# Substitutions in a minibinder against the PacS HMA domain

The target was the HMA domain of the probable copper-transporting ATPase PacS from Synechococcus elongatus.

Target sequence: NQQTLTLRGMGCAACAGRIEALIQALPGVQECSVNFGAEQAQVCYDPALTQVAAIQAAIEAAGYHAF

Starting binder: GPEASLEEYARAEARFRRLDRLFRRGGSPGEDSLRDLAEIERFLARAGFPPNVRRAARFLLEVAASGERALAESFFRAVHARFRRQLRRVRARQ

Structure prediction before any mutation:
Amino acid sequence: NQQTLTLRGMGCAACAGRIEALIQALPGVQECSVNFGAEQAQVCYDPALTQVAAIQAAIEAAGYHAF
Amino acid sequence: GPEASLEEYARAEARFRRLDRLFRRGGSPGEDSLRDLAEIERFLARAGFPPNVRRAARFLLEVAASGERALAESFFRAVHARFRRQLRRVRARQ
């Protein structure tokens, strides 16, 4: 499955790299690309292993917001 | 490259367990914890974990050292889950 998430709480371009690395490491996430300028993450994930709500929760726990 | 031994996995597991206890108590990583994180990063590289897991471990060490506890905990939980999955696979080969 593919999902685009709107991200809030990124203060700079370096934060985008951190969030990208975090999402790419989450269980069930296959690929992730974060675009700082668009404030969006494009996420490919295996729905047998995870779901969008779990990915959002991990981002929230890290101190960011994902819609 | 050569795979890590079961002894190397056991040493890494002990470090992960100490860090897990620290984060579950709401603690912040100190010097001993930062040492554990550095050794975990070296282990993941030696054991041939995927680049995304190794990158996450590098960020984990960096954000823990800077005092960003919530972000460090999030990185830790992701890396720890990937380690446990691989450890289960390695043990199943026995």

All structures and changes in binding described here were computed, and none was checked by measurement.

## R55F/A78H/R85L

In the starting binder, the first baseline, Arg55 on helix 3 formed a salt bridge with target Glu20, hydrogen-bonded to Gln24 and lay against Ala21. On helix 4, Ala78 contacted target Ala25 and Leu26, while Arg85 grazed Leu49. The variant ranked far worse and had no reliable pose. Lost polar bonds or crowding by histidine could have been responsible.

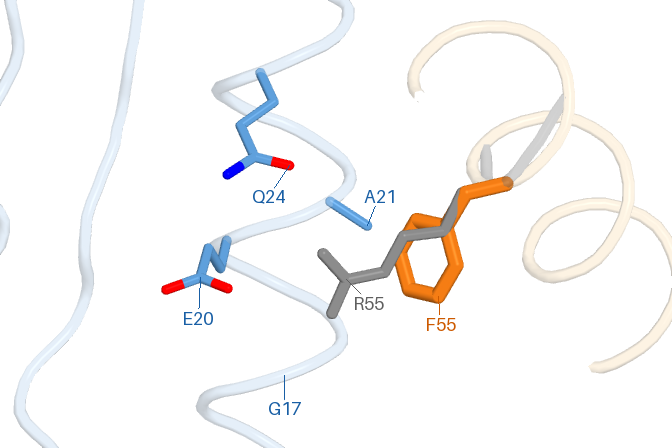
R55F overlaid on the baseline pose near target Glu20, Ala21 and Gln24, with the old side chain gray, the new one orange and target residues blue. Each close-up shows one of several predicted models, with close polar atoms joined by dashes; a bond that most other predictions lack is treated as absent in the text.

## R55S/S74W/A78V

Arg55 and Ala78 were replaced along with Ser74, which sat against target Leu22 and Ala62 and hydrogen-bonded to the Ala62 backbone. The calculation strongly disfavored this combination, and its placement was uncertain. Serine was probably too short to reach target Glu20, and the two larger residues may have kept helix 4 from settling.

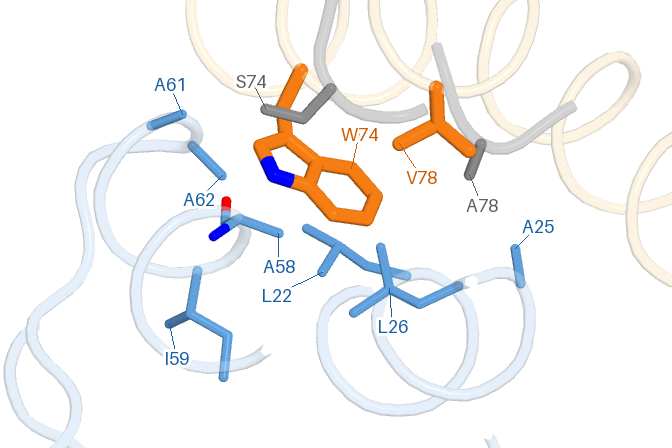
S74W and A78V near target Leu22, Ala25, Leu26 and Ala62.

## R55P/E68Q/F75L

Besides Arg55, this variant changed Glu68, a loop residue paired with target Arg18, and Phe75 on helix 4, which covered target Arg18, Ala21 and Leu22. A large predicted loss followed, with no dependable pose. Two salt-bridging charges were gone and proline could have distorted helix 3, so the effect of leucine was unresolved.

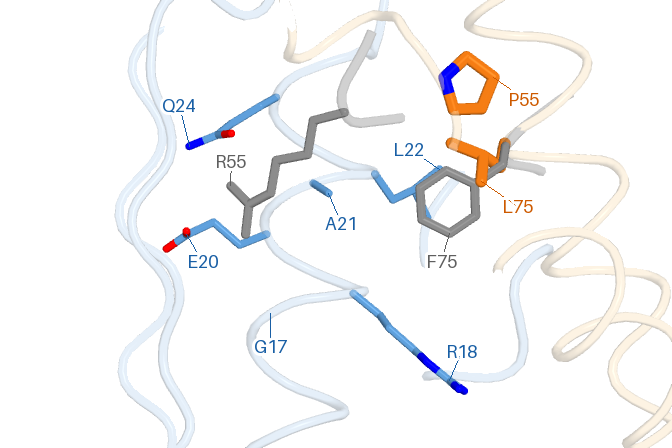
F75L and R55P overlaid on the baseline pose near target Arg18, Glu20, Ala21 and Leu22.

## F75I

Only binder Phe75 was changed, removing the ring from target Arg18, Ala21 and Leu22. The variant ranked far worse and could not be placed with confidence. Isoleucine branches next to the backbone, a shape that may have fitted poorly between the helices.

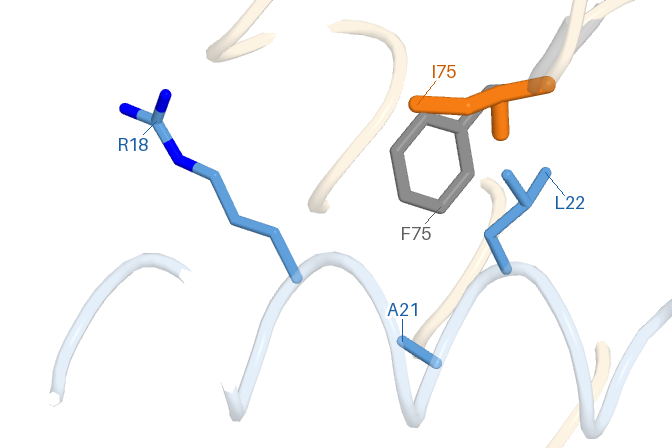
F75I overlaid on the baseline pose beside target Arg18, Ala21 and Leu22.

## E68F/S74T/F75Y

These substitutions affected binder Glu68, the partner of target Arg18, and the neighbors Ser74 and Phe75, which both touched target Leu22. The calculation strongly disfavored them and gave no trustworthy pose. Possible causes included the missing charge, threonine's branching and a tyrosine hydroxyl in a greasy contact.

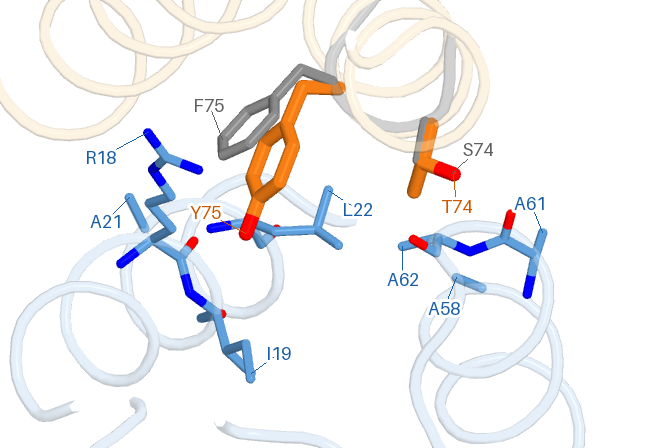
F75Y and S74T overlaid on the baseline pose near target Arg18, Leu22 and Ala62.

## R55Y/V63Q/R82Q

Arg55 was replaced together with Val63, which leaned on target Arg18 from helix 3, and Arg82, which reached from helix 4 to hydrogen-bond with the backbone of target Gln24, Ala25 and Leu26. The predicted loss was large and the pose uncertain. Tyrosine could not form a salt bridge with target Glu20, although either glutamine may also have contributed.

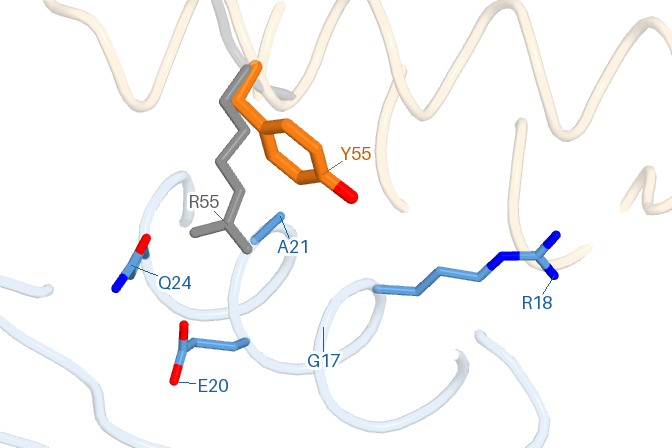
R55Y overlaid on the baseline pose near target Glu20, Ala21 and Gln24.

## F75L/R82N

This pair altered the Phe75 contact with target Arg18, Ala21 and Leu22 and the Arg82 bonds to the target backbone. The modelled interface improved, and the variant became the baseline.

Leu75 touched only target Leu22, and Asn82 bonded only to the Ala25 backbone. Binder Phe59 gained target Gly17 and binder Leu71 gained Arg18, while binder Ala78 lost Leu26. The smaller side chains may have let the helices seat better, but neither could be credited alone.

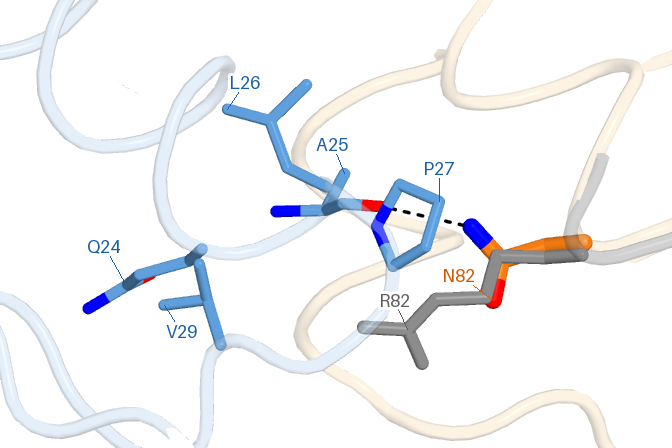
R82N near target Gln24, Ala25 and Leu26.

## N52Q/F59W/V63I

Three helix 3 residues were enlarged: Asn52, bonded to the backbone of target Gln24; Phe59, over target Gly17, Arg18 and Ala21; and Val63, against Arg18. The variant ranked worse.

Gln52 touched target Gln24 without the hydrogen bond. Trp59 lost Gly17, and Ile63 kept Arg18. Despite a new contact between binder Ala81 and target Pro27, Arg55 lost target Glu20 and Ala21, suggesting that the added bulk displaced helix 3.

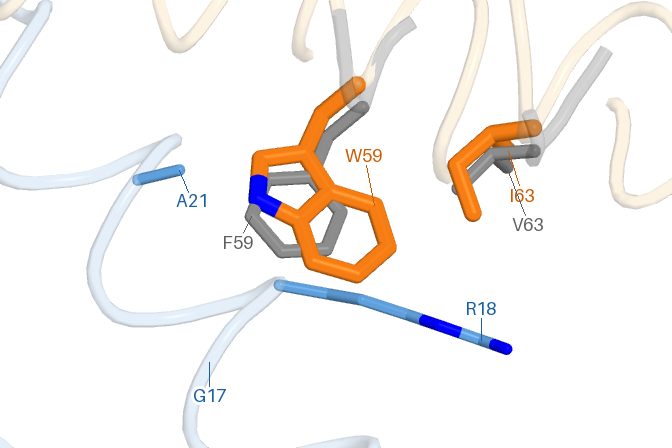
F59W and V63I beside target Gly17, Arg18 and Ala21.

## F59I

Binder Phe59, still over target Gly17, Arg18 and Ala21, was now replaced alone. The calculation favored isoleucine, which entered the baseline.

Ile59 kept target Arg18 and Ala21 but lost Gly17, and the hydrogen bond from binder Ser74 moved from the backbone of target Ala62 to that of Ala58. The contacts did not clearly explain the gain, though a compact side chain may have suited this shallow surface.

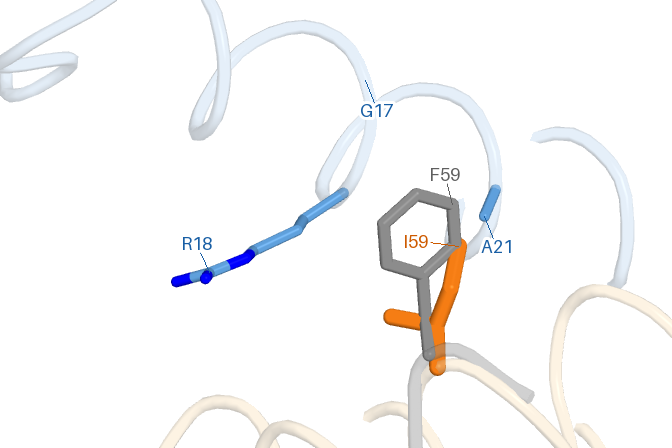
F59I beside target Gly17, Arg18 and Ala21.

## R46S/N52R/L75F

Arg46 on helix 2 had no lasting target contact, Asn52 touched target Gln24 and bonded to its backbone, and Leu75 met target Leu22. Replacing all three caused a predicted loss.

Ser46 remained uninvolved, and Arg52 kept only the hydrogen bond. Phe75 again covered target Arg18, Ala21 and Leu22, and helix 4 gained contacts with Pro27. However, binder Arg55 lost target Glu20, Ile59 lost Arg18 and Ala70 lost Ala62. Larger side chains may have shifted the binder at the expense of these contacts.

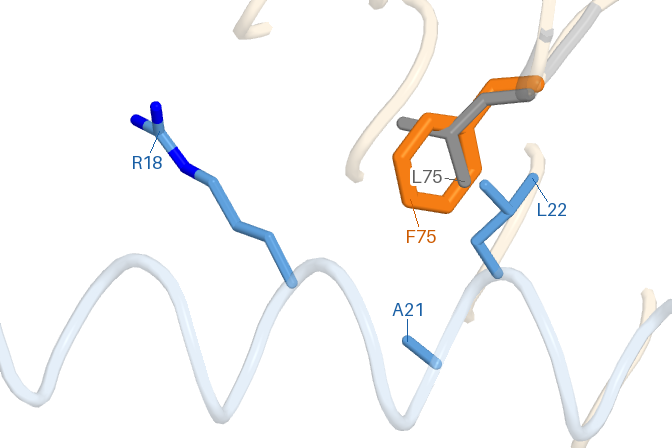
L75F beside target Arg18, Ala21 and Leu22.

## S66D/S74A/R85I

Ser66 on helix 3 had no persistent partner. Ser74 touched target Leu22 and Ala62 and bonded to the Ala58 backbone, while Arg85 skimmed target Pro27. The variant ranked better and became the baseline.

Asp66 formed a salt bridge with target Arg18. Ala74 kept both packing contacts without the hydrogen bond, and binder Ile85 and Ala81 settled against target Pro27. Charge pairing and nonpolar packing plausibly both helped, but their shares were not separated.

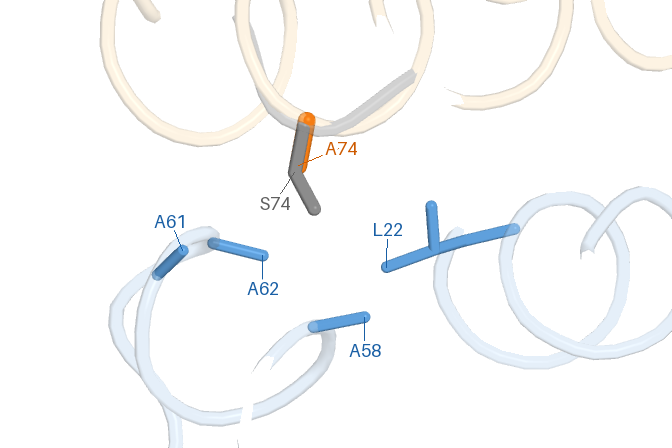
S74A among target Leu22, Ala58, Ala61 and Ala62.

## A74W

Tryptophan replaced binder Ala74, whose methyl group faced target Leu22 and Ala62. The modelled interface deteriorated sharply.

Trp74 kept those partners and added target Ala58 and Ala61, while binder Leu75 reached target Ala21. More contact evidently did not mean a better fit, and the ring was probably too large for the space between the helices.

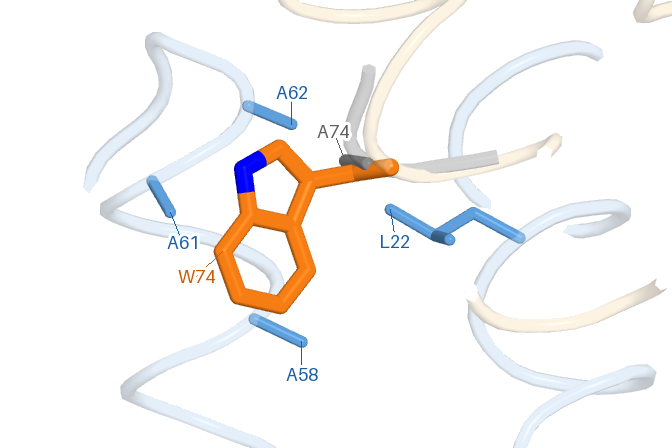
A74W among target Leu22, Ala58, Ala61 and Ala62.

## N82F

Binder Asn82, hydrogen-bonded to the backbone of target Ala25, became phenylalanine. The calculation disfavored the change.

The ring only brushed target Ala25, and packing was lost between binder Asn52 and target Gln24, Ala78 and Leu26, and Ala81 and Pro27. The exposed backbone at the end of this target helix apparently suited a hydrogen-bond donor.

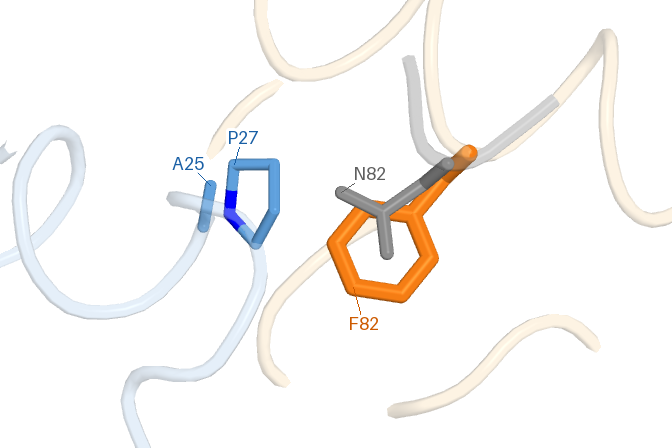
N82F near target Ala25 and Pro27.

## D66E

Binder Asp66, paired with target Arg18, was lengthened by one methylene group. The ranking was essentially unchanged, and aspartate was retained. Glu66 formed the same salt bridge, suggesting that the flexible arginine could accommodate either length.

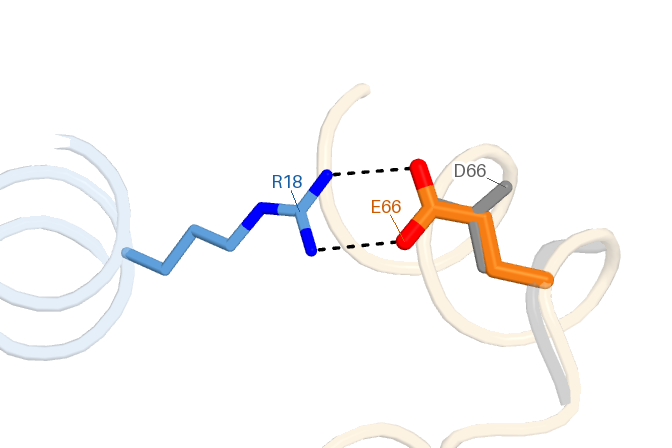
D66E beside target Arg18.

## V63L/A74V

Binder Val63 lay against target Arg18, and Ala74 against target Leu22 and Ala62. Enlarging both brought a large predicted loss.

Leu63 kept its contact and Val74 added target Ala58 and Ala61. Yet binder Ile59 and Asp66 both lost target Arg18, and Ala78 lost Leu26. Crowding at position 74 would agree with the tryptophan result, although Leu63 could also have disturbed target Arg18.

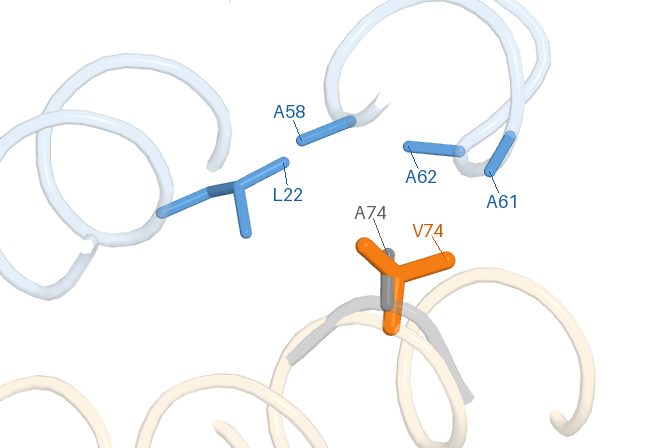
A74V among target Leu22, Ala58, Ala61 and Ala62.

## L71A/I85A

Two helix 4 residues were shortened: Leu71, against target Arg18, and Ile85, against target Pro27. The variant ranked far worse.

Ala71 made only slight contact with target Ala62, and Ala85 had no stable partner. Binder Asn52, Ala78 and Ala81 also lost packing on target Gln24, Leu26 and Pro27, respectively. The longer side chains had probably steadied the helix at both ends.

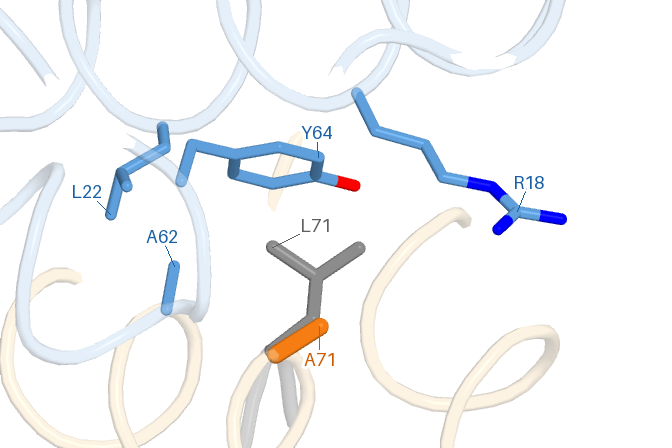
L71A near target Arg18, Leu22, Ala62 and Tyr64.

## A74L/L75M/I85V

Binder Ala74 met target Leu22 and Ala62, Leu75 shared Leu22, and Ile85 rested on target Pro27. With all three replaced, the modelled interface deteriorated greatly.

Leu74 traded target Leu22 for Ala61, and Met75 added Ala21. Val85 no longer held Pro27, and binder Ala78 and Ala81 lost target Leu26 and Pro27. Extra bulk at 74 may have lifted helix 4 while valine shortened its reach.

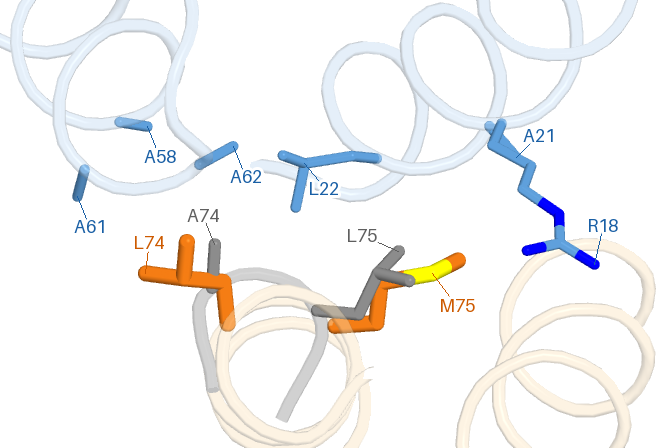
A74L and L75M near target Ala21, Leu22, Ala61 and Ala62.

## The final design

The best design carried F59I/S66D/S74A/F75L/R82N/R85I. It ranked far better than the starting binder, and its interface was predicted with confidence.

Final binder: GPEASLEEYARAEARFRRLDRLFRRGGSPGEDSLRDLAEIERFLARAGFPPNVRRAARILLEVAADGERALAEALFRAVHANFRIQLRRVRARQ

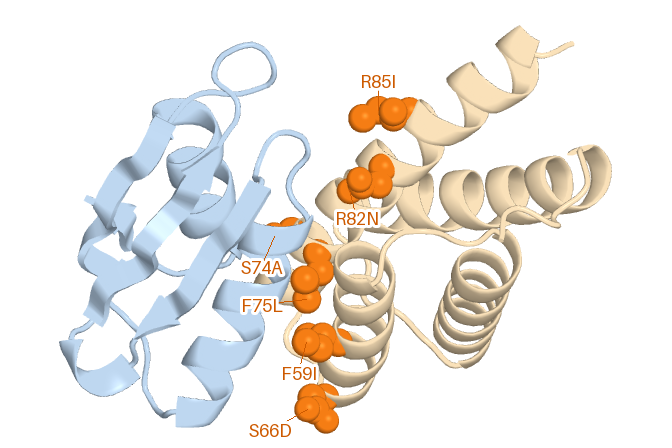
The final complex, with the target pale blue, the binder pale orange and side chains that differ from the start as orange spheres.

## What the predictions favored

On binder helix 3, the predictions favored compact nonpolar residues, Ile59 and Val63, against target Arg18, with either acid at 66 to pair with its charge. Binder Arg55 bridged to target Glu20 and bonded to Gly17 and Gln24, while Asn52 held the Gln24 backbone. Every variant lacking Arg55 ranked far worse, though each also carried other substitutions.

On helix 4, they favored alanines at 74 and 78, close against target Leu22, Ala62, Ala25 and Leu26, with leucine at 75 on Leu22. Longer nonpolar residues suited the ends, Leu71 on target Arg18 and Ile85 on target Pro27, and the small donor Asn82 suited the target's Ala25 backbone.

The changes to avoid, by these calculations, were added bulk at 74, isoleucine at 75, phenylalanine at 82 and shortening 71 and 85 together. Close fit and well-placed polar partners appeared to matter more than contact with additional target residues.